Student: What surface does this antibody Fv cover on its target, a DUF952 domain-containing protein from Alphaproteobacteria?

Target: MRTIYKICDAAAWRDAERAAVYRGSADDARDGFIHFSTAPQLAGTLARHYAGKADLKLIAVDAAALGDRLRWEPSRGGELFPHLYGELPISAVTGVHDLATRPDGSHLVPELAP

Starting design: VH: QVQLVQSGAEVKKPGASVKVSCKASGYTSTIRLMHWVRQAPGQGLEYMGWIFLSSGFTNYAQKFQGRVTMTRDTSISTVYMEVRRLRSDDTAVYYCATLNYRYGVWGQGTLVTVSS VL: DIVMTQSPSSLSASVGDRVTITCRASQNVSNFLHWYQHEPGKAPKLLIYAASKLAGGVTSRFSGSGSGTDFTLTISTLQPEDFATYYCLQLMYLPGTFGGGTKVDIK

Here is the predicted structure of the unmutated complex.
Amino acid sequence: MRTIYKICDAAAWRDAERAAVYRGSADDARDGFIHFSTAPQLAGTLARHYAGKADLKLIAVDAAALGDRLRWEPSRGGELFPHLYGELPISAVTGVHDLATRPDGSHLVPELAP
Amino acid sequence: QVQLVQSGAEVKKPGASVKVSCKASGYTSTIRLMHWVRQAPGQGLEYMGWIFLSSGFTNYAQKFQGRVTMTRDTSISTVYMEVRRLRSDDTAVYYCATLNYRYGVWGQGTLVTVSS
Amino acid sequence: DIVMTQSPSSLSASVGDRVTITCRASQNVSNFLHWYQHEPGKAPKLLIYAASKLAGGVTSRFSGSGSGTDFTLTISTLQPEDFATYYCLQLMYLPGTFGGGTKVDIK
């Protein structure tokens, strides 16, 4: 099982729970796919895009469950990132974690499966 | 790893209500959604609805709107499903299930018999 | 609610036969289509998840294929223990939806 992660606002995740589907952030909509990260990529994603932001959730998904709509495409620095073309059904979610914020605005990433 | 244990069989009269419990044990931190499914005698499996354990949000299949209520008590890892205004065609075995991606865990089933 | 049309509704087959069961979804459910085996008096058993992935402990005689709206469950060499009713289930959009089932009877 290869787990990939979506970082999203707690409010957005609560809306996704109500709808039973996550449709992505405003940035995801602009780009045309939902951005995910692998566990090793999370620290970089948090530092570059979420520094100082509170009330975040970390959403775990098994990449194998997403099928052909999941593509591994180059992003910052040429590294391949998992991009989901389409919606994420809540039934595919394997875990939800709170991301605590340190006083300096950085995030405490929980211990994650590879 | 996860186990789902449901409350026992019930016999009810038409017009009554029934509330079935489903208690989770084991590695319960992996449970996000609880689904309810039933099977009436001689019929196929029928999806009833779901409850999201963290928030308590629910959604019901259209057939069950207005008659079914699902609730949870996270302090005892238990989900409840109640059917009101029972009819004889509500006689069925009712299952709770995680329907998780890879390891679908099902409760043992609860027979509800509705007879006059 | 998404409609799952499963066919055939029943079939008769002999031990050793290749059996094919289909499901069609009323709208795109990607690969969030699962196959269950069900015997009366028991809880349903997951066979195939995510359209094509074999569930743990399930014999490789079972396989699944398809994506989007059209899905197939195949039993390559039918065995005596495979006489049961089979259901597809979509979980792309909740509330989920079962197909009508396919009863596989001994010929």

Tutor: It covers a patch of small and nonpolar target residues, including A20, A65, P89 and I90, bordered by charged ones such as E17, D62, R69 and E87. Numbering is sequential along each chain. All structures and outcomes here are computed predictions, untested by experiment. Each swap is made on the best design so far, the incumbent, and compared with it.

Student: Light-chain L91 hydrogen-bonds through its backbone to target S91. Is L91->H going to bind worse?

Tutor: Yes, far worse in the prediction. No reliable pose emerges. Histidine has the same backbone, so I infer that the leucine side chain helps hold this loop in place.

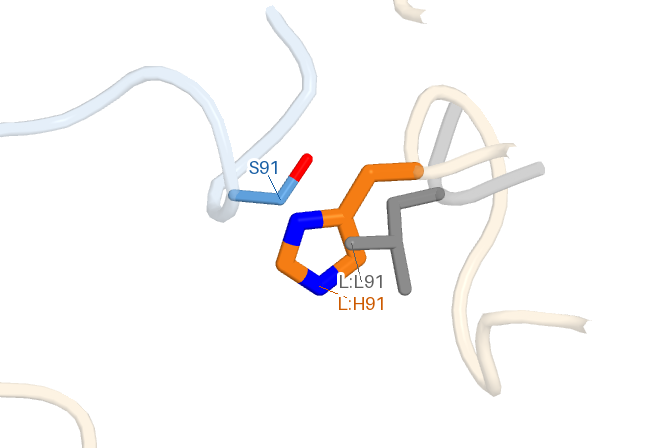
Light-chain L91->H near target S91, with the old side chain gray, the new one orange and the target blue. Only one of the repeated predictions is pictured each time, with dashes for its possible hydrogen bonds; the text counts only contacts that most of the models share.

Student: Heavy-chain F57 rests against target E17 and R18. Does F57->Y bind more tightly or more loosely than the incumbent?

Tutor: More loosely, as modelled. The pose is too uncertain to read contacts from, though the added hydroxyl may be awkward to accommodate.

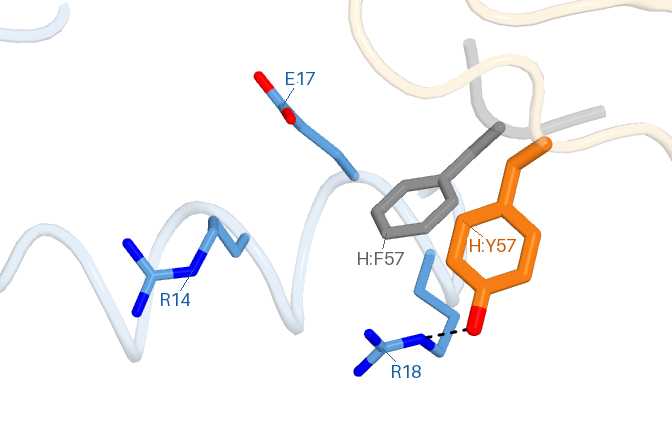
Heavy-chain F57->Y beside target R14, E17 and R18.

Student: Light-chain M92 lies against target E87 and P89. Is M92->L positive, negative or null for affinity?

Tutor: Strongly negative, by prediction, with no dependable placement on the target. Both residues are nonpolar, so methionine's flexible, unbranched shape may be what fits.

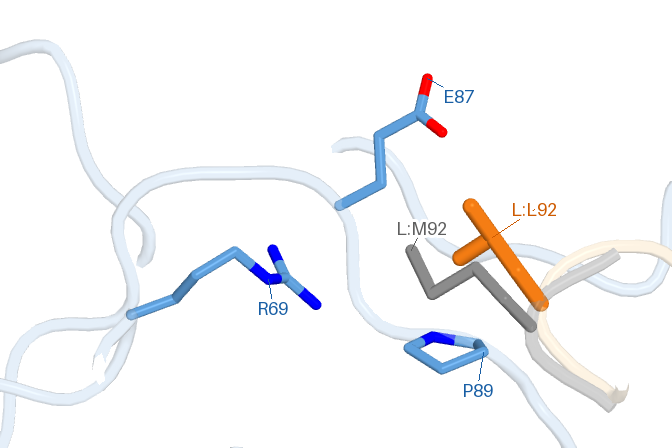
Light-chain M92->L with target R69, E87 and P89.

Student: Heavy-chain S54 only grazes target E17. What is the predicted effect of S54->Y?

Tutor: Neutral, so serine stays. Tyrosine hydrogen-bonds to target K57 and D98 and meets V96, but the pose shifts, and the light chain loses some packing against target R69 and A92. The gains and losses may cancel.

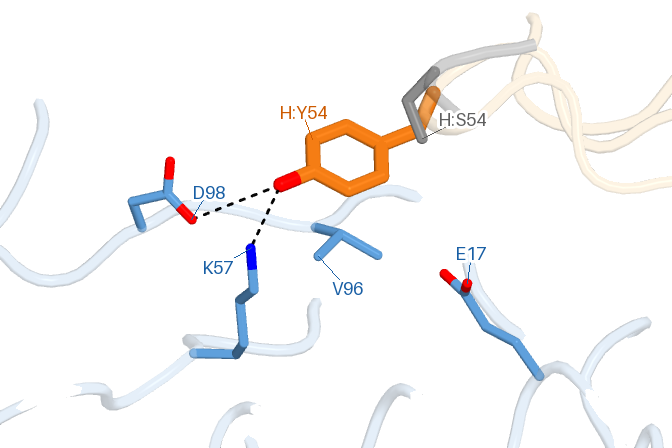
Heavy-chain S54->Y with target E17, K57, V96 and D98, the old binder overlaid on the new pose.

Student: Heavy-chain L33, in CDR-H1, sits against target I90. Is L33->R going to bind worse?

Tutor: Yes, it is predicted to be far worse, and the complex has no trustworthy pose. A long, charged side chain probably suits this nonpolar contact poorly.

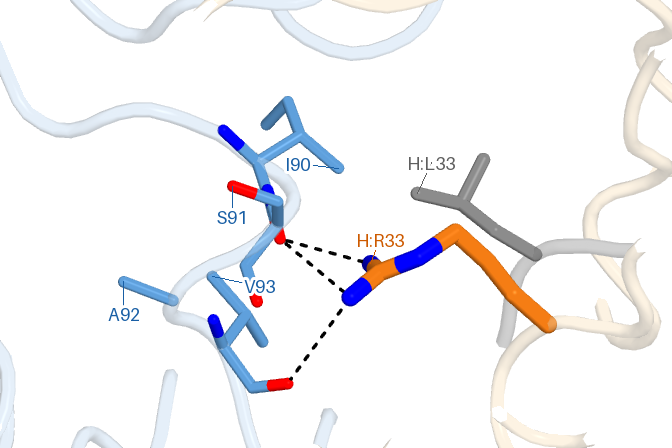
Heavy-chain L33->R near target I90, S91, A92 and V93.

Student: Light-chain L94 contacts target A20. Is binding tighter or looser with L94->T?

Tutor: Much looser, as computed. The new contacts cannot be assigned with confidence, but threonine is shorter and more polar, and may leave the alanine's methyl group uncovered.

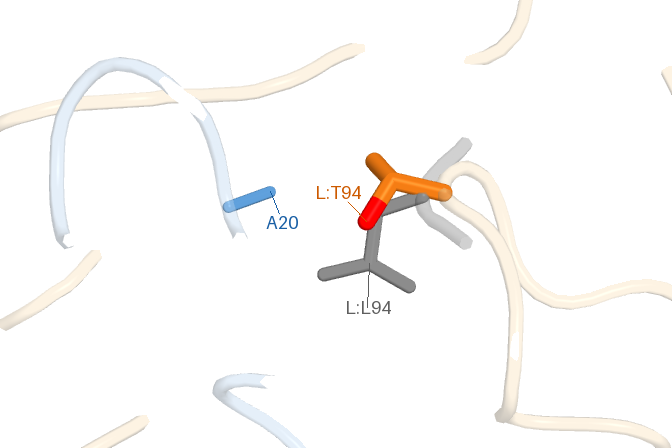
Light-chain L94->T beside target A20.

Student: Heavy-chain Y101, in CDR-H3, hydrogen-bonds to target D62 and leans on D62 and A65. How do you rate Y101->L for predicted affinity?

Tutor: Positive, most likely, and this design replaces the start as the incumbent. Leucine gives up target D62, keeps A65 and adds A92. Neighbouring heavy-chain R102 gains packing against target A64 and A65, although the light chain loses contacts with A65 and A92. A smaller aliphatic side chain seems to suit these alanines well enough to outweigh the lost hydrogen bond.

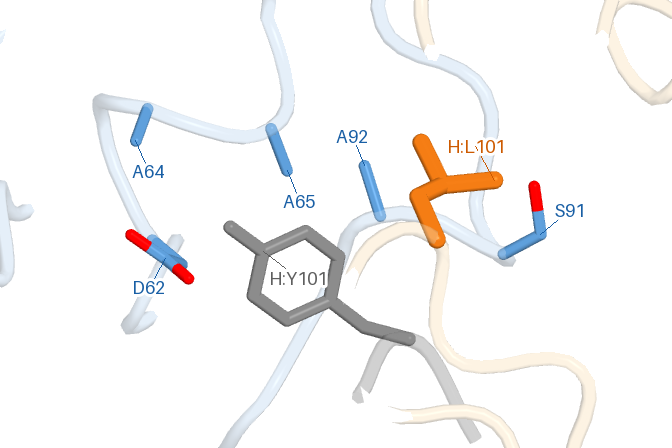
Heavy-chain Y101->L with target D62, A64, A65 and A92.

Student: Heavy-chain F52, in CDR-H2, touches target E17 and I90. What is the expected effect of F52->V?

Tutor: Positive, and the swap is carried forward. Valine keeps only the E17 contact, while heavy-chain R32, W50 and F57 reach target V96, S91 and R14, respectively. CDR-H3 loses some contacts, including the salt bridge from heavy-chain R102 to target D62. Removing the bulky ring may let its neighbours settle closer.

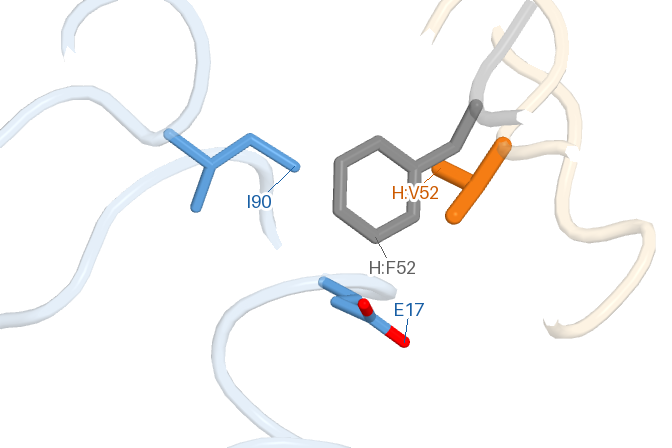
Heavy-chain F52->V near target E17 and I90.

Student: Heavy-chain R32 hydrogen-bonds to the backbone of target V93 and lies along V93, G95 and V96. Is R32->Y going to bind worse?

Tutor: No, better in the prediction, making this the incumbent. Tyrosine hydrogen-bonds to target W13 and E17 and packs against both, as well as I90, V93 and V96. Heavy-chain S55 also regains a hydrogen bond to target E17. The ring probably fills a largely nonpolar space between the target's helix and strand.

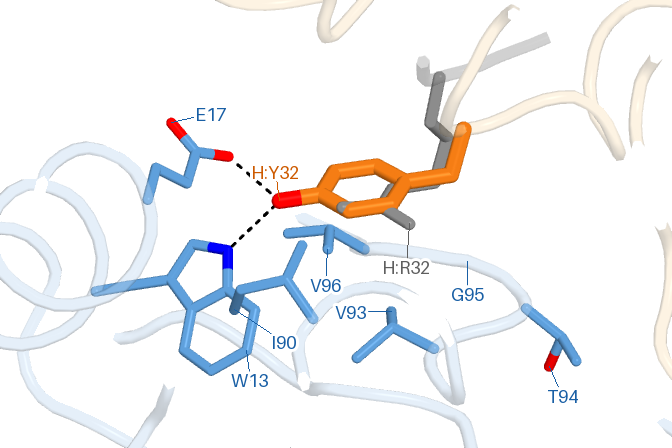
Heavy-chain R32->Y among target W13, E17, I90, V93 and V96.

Student: Heavy-chain L33 still rests on target I90. Does L33->Y bind more tightly or more loosely than the incumbent?

Tutor: More loosely, by prediction. Tyrosine trades target I90 for S91, packing against it and hydrogen-bonding to its backbone. Meanwhile heavy-chain Y32 and V52 lose their packing with target W13 and E17, respectively. As with arginine, a larger, more polar residue seems to fit less well than leucine.

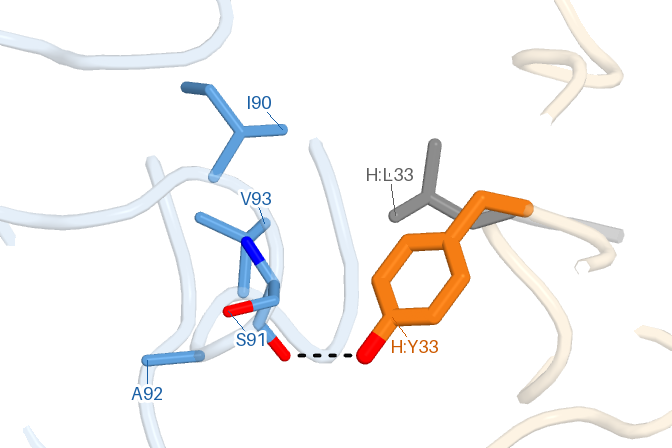
Heavy-chain L33->Y near target I90, S91, A92 and V93.

Student: Heavy-chain Y32 spans target W13, E17, I90, V93 and V96. Rate Y32->V for predicted affinity: positive, negative or null?

Tutor: Negative, most likely. Valine touches only target V93, G95 and V96, and appears too short to reach W13 and E17. A new hydrogen bond from heavy-chain S54 to target E17 does not make up the difference.

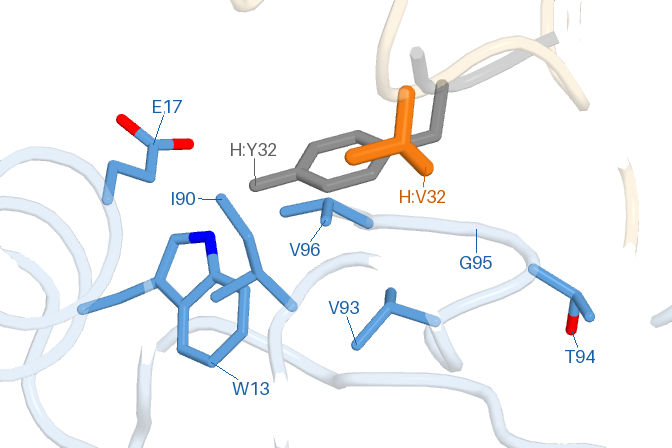
Heavy-chain Y32->V with target W13, E17, V93, G95 and V96.

Student: And Y32->K, replacing that same heavy-chain tyrosine bonded to target W13 and E17? What is the computed effect on binding?

Tutor: Negative, by a wide margin. Lysine merely brushes target G95 and V96, while heavy-chain S55 loses its bond to target E17 and heavy-chain L101 leaves target A65. Length alone seems insufficient, and a charge may be costly among these nonpolar residues.

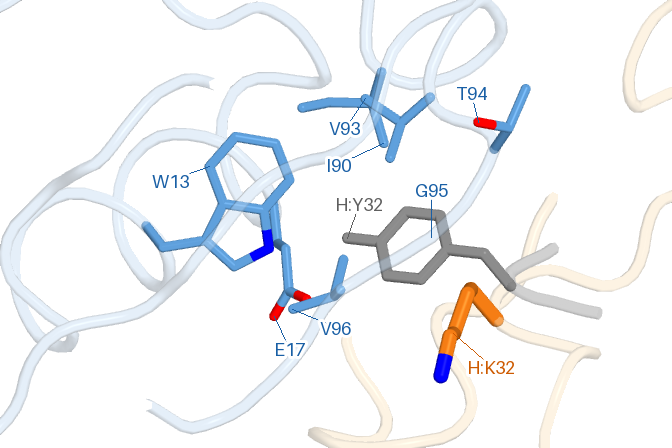
Heavy-chain Y32->K with target W13, E17, V93, G95 and V96.

Student: Heavy-chain N59 has no consistent contact with the target. Is N59->I going to bind worse?

Tutor: Yes, worse as modelled. Isoleucine just skims target E17, R18 and A20, and those faint contacts do not explain the decline.

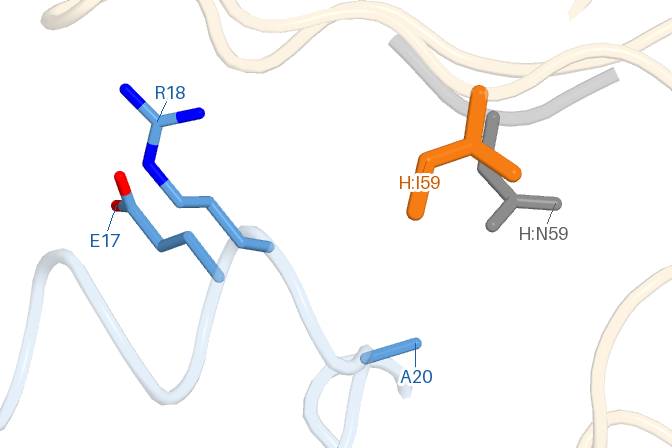
Heavy-chain N59->I near target E17, R18 and A20.

Student: Heavy-chain T58 also makes no lasting contact. Is binding tighter or looser with T58->A?

Tutor: Tighter, in the prediction, so this becomes the incumbent. Alanine does not engage the target either, although heavy-chain Y103 now touches target M1. The effect is presumably indirect, and the contacts leave its cause unclear.

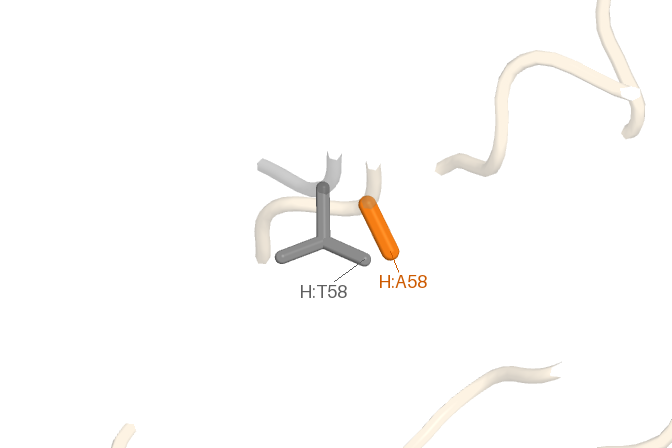
Heavy-chain T58->A, with no target residue close enough to draw.

Student: Light-chain S30 hydrogen-bonds to target R69. How do you rate S30->D for expected affinity?

Tutor: Null, most likely, and serine stays. Aspartate packs against target R69 and forms a salt bridge with it, while heavy-chain Y103 loses target M1. The charge pair may only repay the cost of shedding water.

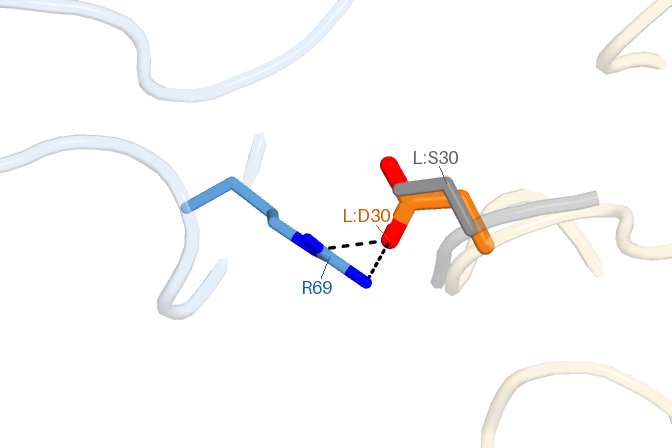
Light-chain S30->D beside target R69.

Student: Heavy-chain Y32 now touches target W13, E17, V93, T94 and V96, hydrogen-bonding to W13 and E17. What is the predicted effect of Y32->F?

Tutor: Neutral, so the incumbent keeps tyrosine. Phenylalanine preserves the packing without the hydrogen bonds. Since arginine, valine and lysine all fare worse than tyrosine, I infer that the aromatic ring supplies most of the benefit.

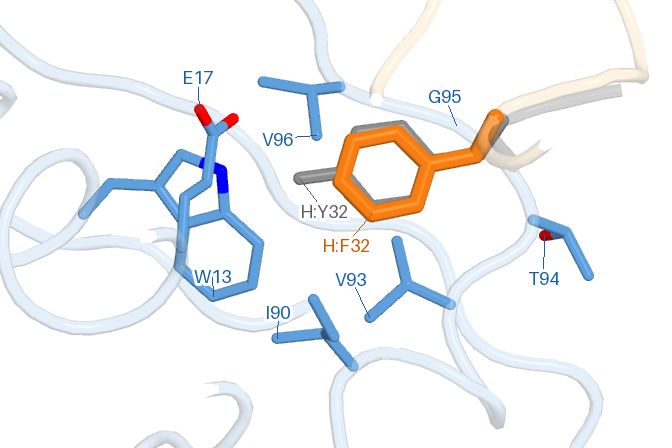
Heavy-chain Y32->F among target W13, E17, V93, T94 and V96.

Student: Light-chain S52 is only just in reach of target D68. Is S52->N going to bind worse?

Tutor: No, about equally by prediction, and the swap is not kept. Asparagine hydrogen-bonds to target D68, which may simply replace a bond to water.

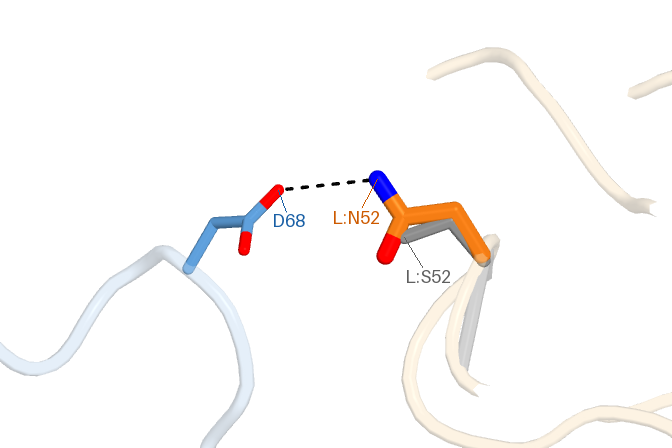
Light-chain S52->N beside target D68.

Student: Which design is best overall?

Tutor: The one carrying heavy-chain R32->Y, F52->V, T58->A and Y101->L, with the light chain unchanged. It is predicted to bind far better than the start, and its interface is modelled with confidence.

Final design: VH: QVQLVQSGAEVKKPGASVKVSCKASGYTSTIYLMHWVRQAPGQGLEYMGWIVLSSGFANYAQKFQGRVTMTRDTSISTVYMEVRRLRSDDTAVYYCATLNLRYGVWGQGTLVTVSS VL: DIVMTQSPSSLSASVGDRVTITCRASQNVSNFLHWYQHEPGKAPKLLIYAASKLAGGVTSRFSGSGSGTDFTLTISTLQPEDFATYYCLQLMYLPGTFGGGTKVDIK

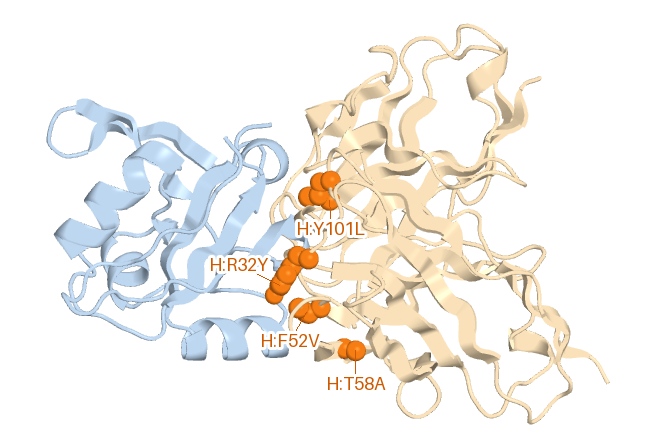
The final complex, with the target pale blue, the binder pale orange and the side chains that differ from the start as orange spheres.

Student: So what does this target want from a binder?

Tutor: The predictions favor an aromatic ring at heavy-chain 32, reaching from target W13 and E17 across to V93 and V96. They also favor modest aliphatic side chains: heavy-chain L33 against target I90, heavy-chain V52 beside target E17, and heavy-chain L101 against target A65. Phenylalanine is preferred to tyrosine at heavy-chain 57, and alanine to threonine at 58, the latter for no clear reason.

On the light chain, they favor keeping L91, M92 and L94, which meet the target around S91, P89 and A20, respectively. Even a conservative swap in that loop can be very costly.

They argue against positive charge at heavy-chain 32 or 33, a short side chain at 32, bulky rings at 33 or 52, and isoleucine at 59. Added polar contacts with target D68 or R69 bring no clear predicted gain, so well-fitted packing appears to matter more on this surface than extra hydrogen bonds or salt bridges.